# Mutating a minibinder against an acyl-CoA thioesterase

The target was the acyl-CoA thioesterase from Hellea sp.

Target sequence: MKRPSTPKKDIYKYFIRIKTRWNDNDSYGHVNNAIYHEYMDTVVNNFLIEHKITNSSESSPIGFVVSNSCTYFRPVKYPDTLNIGLRIIKIGKSSVTYDVGIFKNNEPEASARGTYVHVYVDKKMRKPICISNKMENKLNKIRSLSN

Starting binder sequence: MVYTIDIKYRMIDGNLAILEVTRYEDGTVLPPVRLLVSADMTPRELRRFFRKAIKLIQKEPDASGYEIITEDEN

In silico complex, binder last:
């Protein structure tokens, strides 16, 4: 399995800033690896909410996380500040694949990079449903296929 | 050291899913940790299970005795 390279910030189309918290650190003095998933979950959901792709309406499809991968290049620790970049690298029939870069303290190289996959399902039946053209248009705002 | 933790969620049936956690180090695939979980997990519950699974795969391999968790909170 090929390892992801350390990305530059300029491939990402959407960013949030997060301050690490004391409780993010584990007993080894750096942010617990599980917390990186939470950072990725946060940037993905902030994008979806900001662009009104997901809401609380009964008819809205639910994005179900089916895969999350994270490569750790450098440790992050409290009180680091993180710039978390997001782009979409694939839109399938029912799935969306995100690439997430985690950059600490204005550093140009990522401390971590992850892949995050949603599959959209019907809320009650838990079966995959197709992504609508309207939804895809909104997702395309952060689509990047740069090599 | 650069390493990757890969987490996959796969539904088995309408009520059960498998959460599989794999660690890759320098081209070596370590034995995965697998958790049998409720298919009805909320995002908060999923985050809790991810945290638990990652902690187990980072520690000594007593993960082979890992307990199956099938809780569903309202």
């Amino acid at each position: 399995m090929k390892r992801p390279s350390t990305p530059k910030k300029d491939i990402y189309k959407y960013f949030i800033r997060i301050k690490t918290r004391w409780n993010d650190n584990d007993s080894y003095g750096h942010v617990n690896n599980a917390i990186y998933h939470e950072y990725m979950d946060t940037v993905v959901n902030n994008f979806l909410i900001e662009h009104k792709i997901t809401n609380s309406s009964e008819s809205s499809p639910i994005g179900f996380v089916v895969s999350n991968s994270c490569t750790y290049f450098r440790p992050v620790k409290y009180p680091d500040t993180l710039n978390i970049g997001l782009r979409i690298i694939k839109i399938g029939k029912s799935s969306v694949t995100y690439d997430v870069g985690i950059f600490k303290n204005n550093e140009p190289e990522a401390s971590a990079r992850g892949t995050y996959v949603h599959v959209y399902v019907d809320k009650k039946m838990r079966k995959p449903i197709c992504i609508s053209n309207k939804m895809e248009n909104k997702l395309n705002k952060i689509r990047s296929l740069s090599n | 050291m650069v390493y990757t933790i890969d987490i996959k969620y796969r539904m088995i049936d309408g009520n059960l899913a498998i959460l599989e956690v794999t660690r890759y180090e320098d081209g070596t695939v370590l034995p995965p940790v697998r958790l049998l979980v409720s298919a009805d997990m909320t995002p908060r519950e999923l985050r809790r299970f991810f945290r638990k699974a990652i902690k187990l795969i980072q520690k000594e391999p007593d993960a082979s005795g890992y307990e199956i968790i099938t809780e569903d909170e309202n």

All structures, and all verdicts on whether a mutation helped, harmed or preserved binding, were computed rather than measured.

## Y3→I, I5→D and Q58→E

The variant combining Y3→I, I5→D and Q58→E underperformed the starting design in silico. In the binder's first strand, Y3 and I5 had made backbone hydrogen bonds with target Y72 and C70, while Y3 and the helix residue Q58 had touched target N33. The variant could not be placed reliably on the target, so the cause remained unclear.

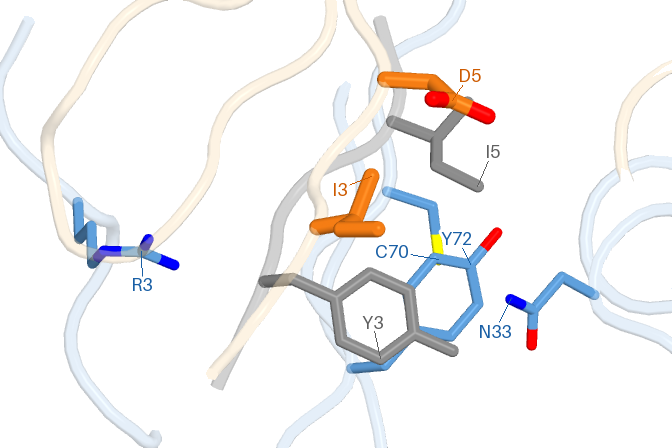
Y3→I and I5→D overlaid on the earlier pose near target R3, N33, C70 and Y72, with old side chains gray, new ones orange and target residues blue. Only one of the repeated predictions is pictured each time, with dashes for its possible hydrogen bonds; a bond that most other predictions lack is treated as absent in the text.

## Y24→F

Y24→F left predicted binding essentially unchanged. This second-strand tyrosine had only grazed target M1, and phenylalanine made no lasting contact, suggesting that the hydroxyl mattered little. The starting sequence remained the working design.

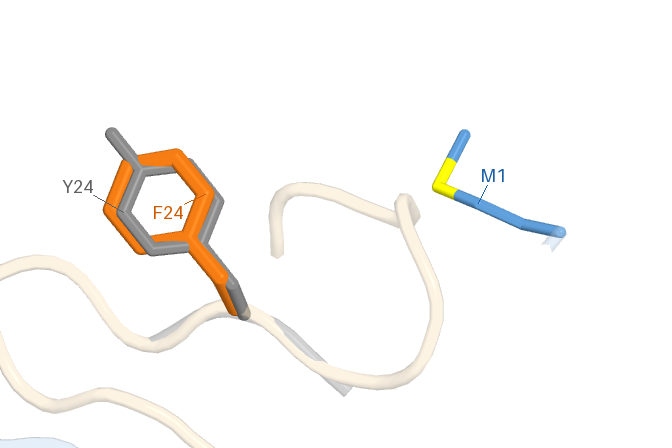
Y24→F with target M1.

## L46→Q and Y66→K

With L46→Q and Y66→K, the modelled interaction got stronger, and both entered the working design. In the binder's helix, L46 had scarcely reached target V65, whereas glutamine rested against it and hydrogen-bonded to its backbone. Binder R51 lost its contact with target A34. Binder loop position 66 had no steady partner before or after, making the new amide the likelier contributor, although it was not tested alone.

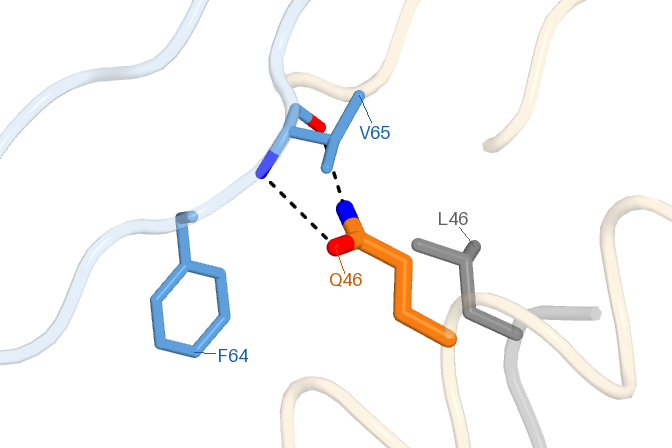
L46→Q with target F64 and V65.

## I7→M and Q46→E

Pairing I7→M with Q46→E brought a predicted loss. Methionine kept the strand's backbone bond to target N68 and added packing there. Glutamate, however, lost the bond to target V65 and only brushed F64. Unlike an amide, a charged carboxylate cannot donate a hydrogen bond, which may explain the result.

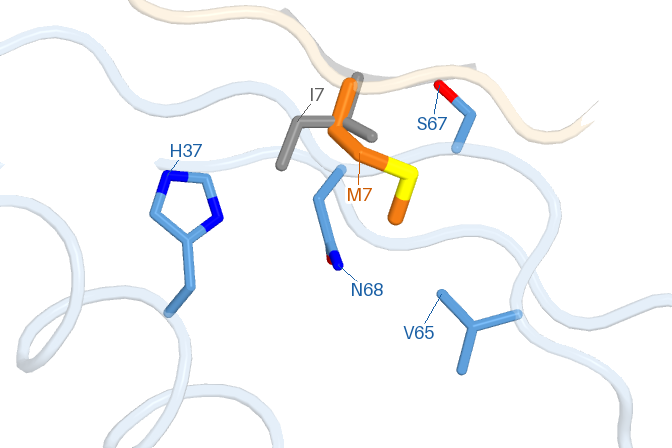
I7→M with target H37, V65, S67 and N68.

## T4→L and Q46→V

T4→L with Q46→V was predicted to diminish binding sharply. Binder T4 had hydrogen-bonded to target T71, and binder Q46 to target V65. Neither hydrocarbon side chain could supply such a bond, but no trustworthy pose emerged, and the two effects could not be separated.

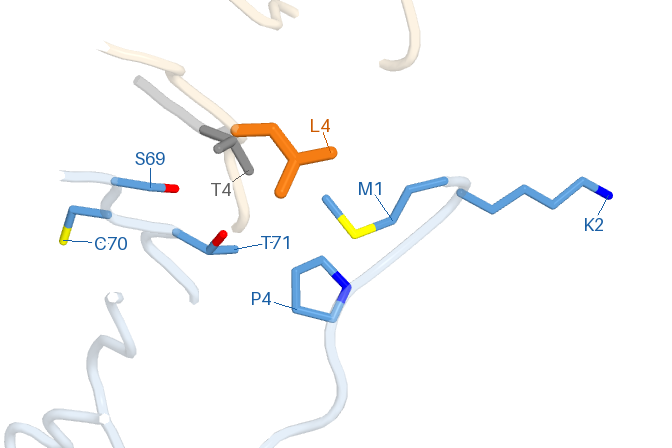
T4→L overlaid on the earlier pose near target M1, K2, P4, S69, C70 and T71.

## Y3→I, D6→E and I7→V

The variant carrying Y3→I, D6→E and I7→V outperformed the working design in silico and replaced it. Along the binder's strand, I3 kept its backbone bond and packing with target Y72 but no longer touched N33. E6 still lay against target S69, and V7 still paired with target N68. These largely preserved contacts did not explain the gain.

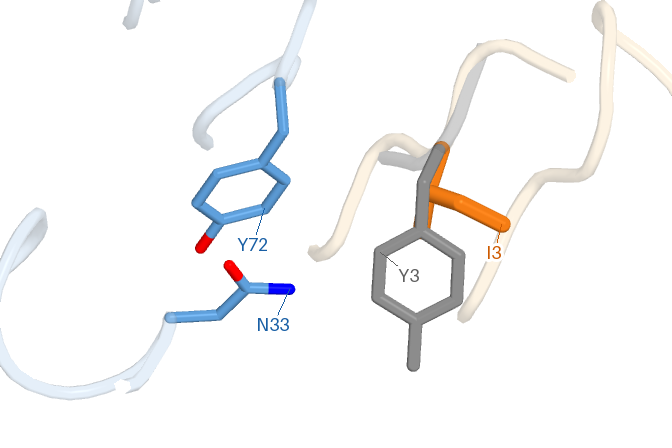
Y3→I with target N33 and Y72.

## A39→G and R47→Y

After A39→G and R47→Y, the modelled interaction held level, and neither was kept. The binder's loop lost a backbone hydrogen bond from position 39 to target R126. In the helix, tyrosine exchanged arginine's salt bridge with target D41 for a hydrogen bond to E38, while touching both. The changes may have offset each other, or each mattered little.

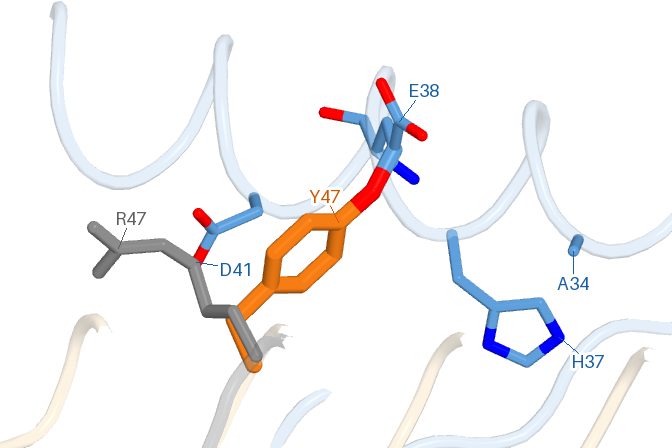
R47→Y with target A34, H37, E38 and D41.

## R47→P

On its own, R47→P was predicted to boost binding, and it joined the working design. The salt bridge to target D41 disappeared, but binder P43, one helical turn earlier, settled against target I62 and G63. Proline restricts the backbone and may have reseated this end of the helix, outweighing the lost charge pair.

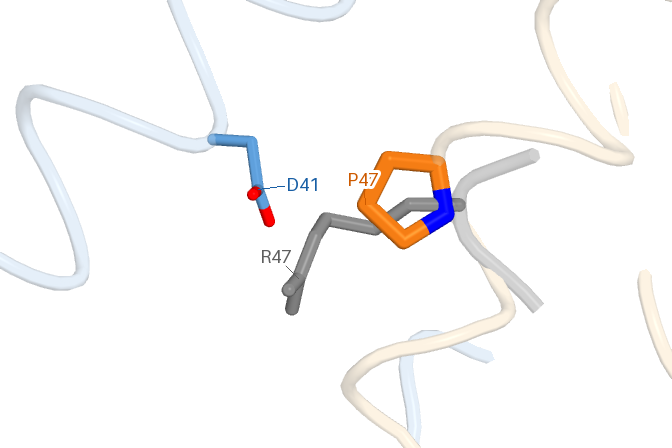
R47→P with target D41.

## F50→Y

F50→Y weakened the modelled interaction. From the binder's helix, phenylalanine had nestled against target V65 and N68, whereas tyrosine only skimmed N68. Binder R51 regained contact with target A34, but the added hydroxyl apparently suited this surface poorly.

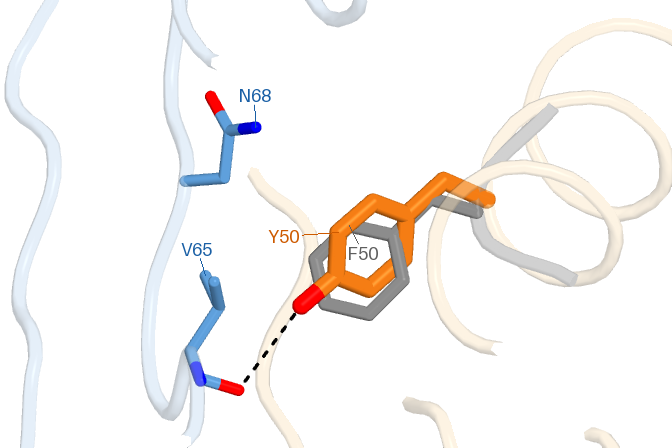
F50→Y with target V65 and N68.

## D40→E

D40→E made no appreciable difference in silico and was not retained. Either acid in this binder loop made only glancing contact with target R126, so the extra methylene seemed to offer no useful reach.

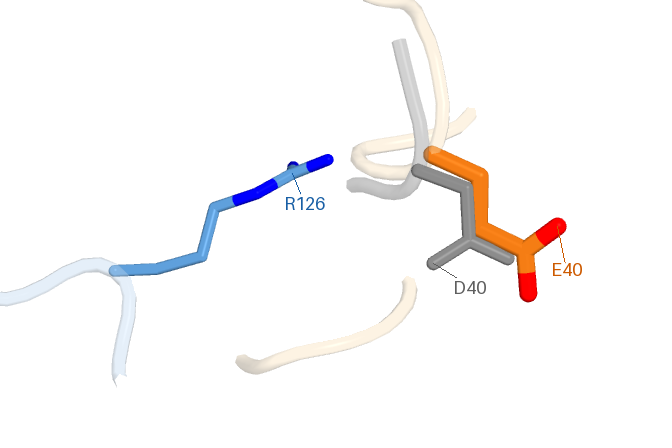
D40→E with target R126.

## P47→R and F50→R

Together, P47→R and F50→R roughly matched the working design in predicted binding, leaving it in place. Binder R50 traded the ring's contacts with target V65 and N68 for packing against H37 and a salt bridge to D41, which binder R47 hardly reached. Binder K55 gained contact with target N32, but binder P43 lost target I62, G63 and F64, possibly cancelling any benefit.

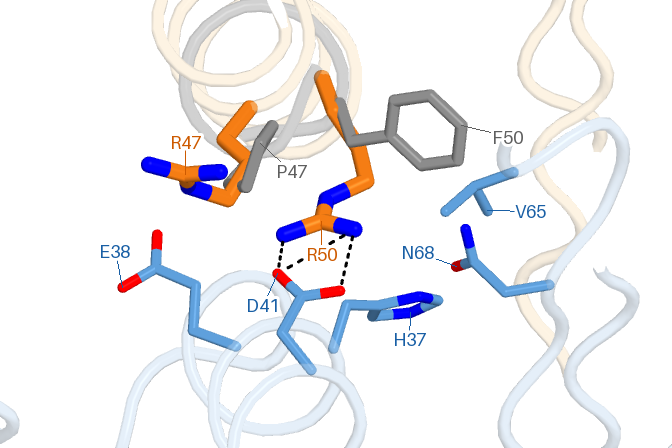
F50→R and P47→R with target H37, E38, D41, V65 and N68.

## I5→D and F50→R

I5→D with F50→R gave a predicted gain, and both were carried forward. Aspartate preserved the backbone bond to target C70 and the packing against Y72, and added a hydrogen bond to Y72 that an isoleucine side chain could not make. Binder R50 again engaged target H37 and D41, now with P47 retained. Elsewhere, the backbone of binder M41 bonded to target R126, and several packing contacts shifted.

Neither mutation was isolated. Since the working design now held both I3 and D5, the first variant's loss may have reflected Q58→E or the different surrounding sequence.

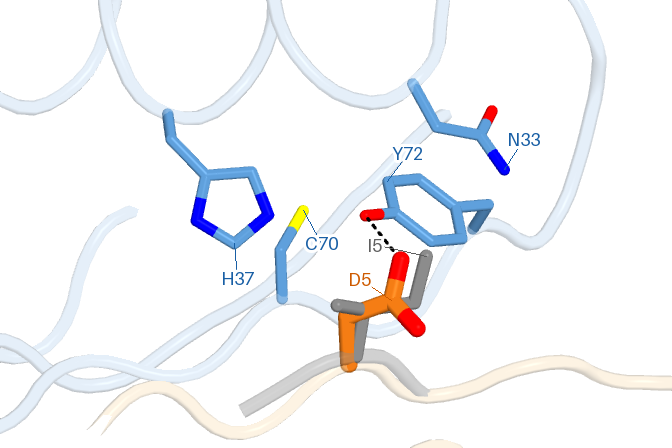
I5→D with target N33, H37, C70 and Y72.

## R23→N and Q46→L

A large predicted loss followed R23→N and Q46→L. Binder position 23, in the second strand, gave up only a marginal contact with target N33. Leucine at 46 lost the bond to target V65 and the packing against F64 and V65, while binder M41 and P43 also lost contacts. This suggested that glutamine helped anchor the whole segment.

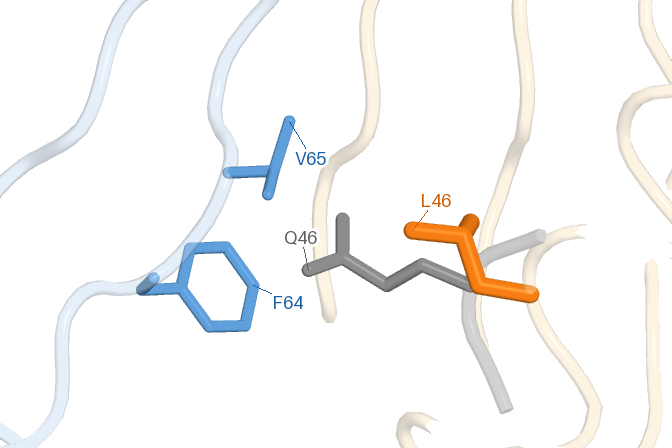
Q46→L with target F64 and V65.

## R44→E and P47→R

Predicted binding stayed about the same with R44→E and P47→R, which were not adopted. Binder position 44 lost a faint contact with target S57, and R47 only grazed target D41. Binder P43 and Q46 lost packing against target I62, F64 and V65, so the contacts did not account for the even result.

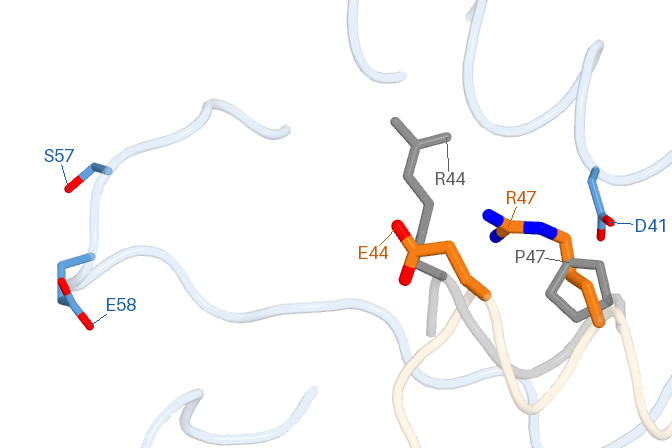
P47→R and R44→E with target D41, S57 and E58.

## E6→D and R51→K

The variant with E6→D and R51→K underperformed by a wide margin in silico. Binder position 6 remained at the fringe of target N68 and S69, and lysine kept the salt bridge to target E38. New contacts appeared elsewhere, but binder Y9 and Q46 lost target F64, and binder M41 lost its bond to target R126. These indirect losses may have mattered, since the mutated sites themselves explained little.

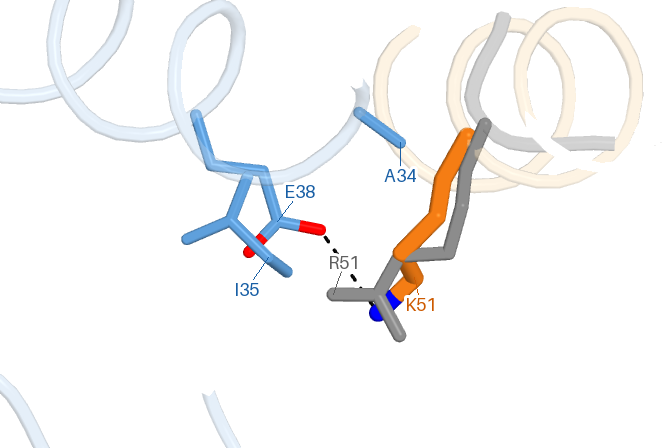
R51→K with target A34, I35 and E38.

## Y9→L and R50→Y

With Y9→L and R50→Y, the modelled interaction got much weaker. Leucine kept the strand's backbone bond to target V66 but leaned on V66 instead of F64. Tyrosine at 50 left target H37 and D41 for V65 and N68, hydrogen-bonding to the V65 backbone. That bond apparently could not repay the loss of an aromatic contact and a salt bridge, although neither mutation could be singled out.

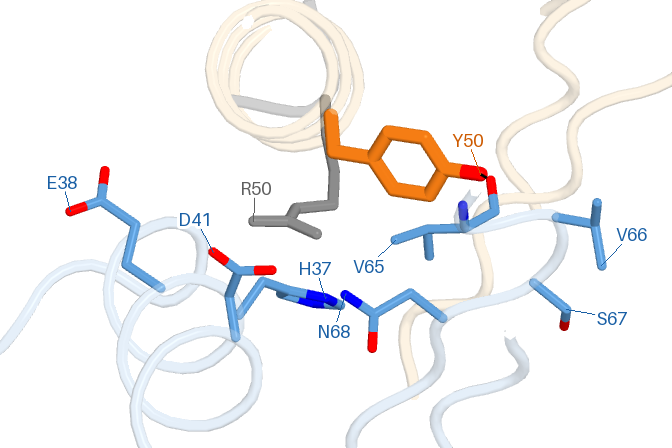
R50→Y with target H37, E38, D41, V65, V66, S67 and N68.

## Y3→I, I5→D, D6→E, I7→V, L46→Q, R47→P, F50→R and Y66→K combined

The best design was the one completed by I5→D and F50→R. It far outperformed the starting design in silico, and its interface was predicted with confidence.

Final binder sequence: MVITDEVKYRMIDGNLAILEVTRYEDGTVLPPVRLLVSADMTPREQPRFRRKAIKLIQKEPDASGKEIITEDEN

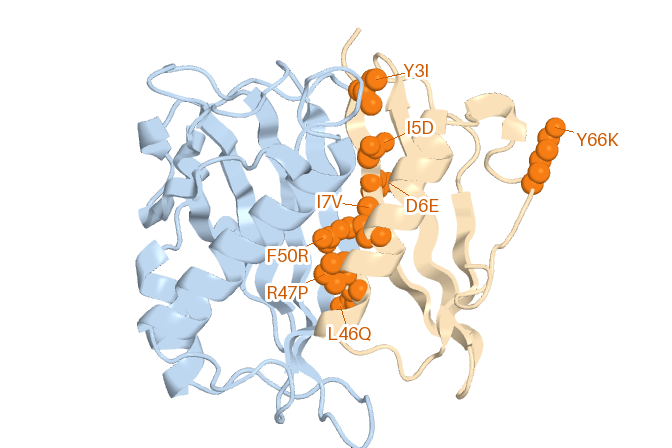
The final complex, with the target pale blue, the binder pale orange and side chains that differ from the start as orange spheres.

## What the predictions favored

The predictions favored a binder strand whose positions 3, 5, 7 and 9 paired with the backbones of target Y72, C70, N68 and V66. The best combination had β-branched residues at 3 and 7, threonine at 4 and aspartate at 5 bonding to target T71 and Y72, and an aromatic ring at 9 against target F64.

In the binder's helix, they favored a glutamine amide at 46 for the backbone of target V65, proline at 47 with P43 seated against the target, and arginines at 50 and 51 facing target D41 and E38. The preceding loop held target R126 through backbone hydrogen bonds.

The changes to avoid were tyrosine at binder position 50 and replacement of Q46, which accompanied a predicted loss in every pairing tried. T4→L, Y9→L, Q58→E and the charge-preserving E6→D and R51→K also warranted caution, although each was judged only alongside other mutations.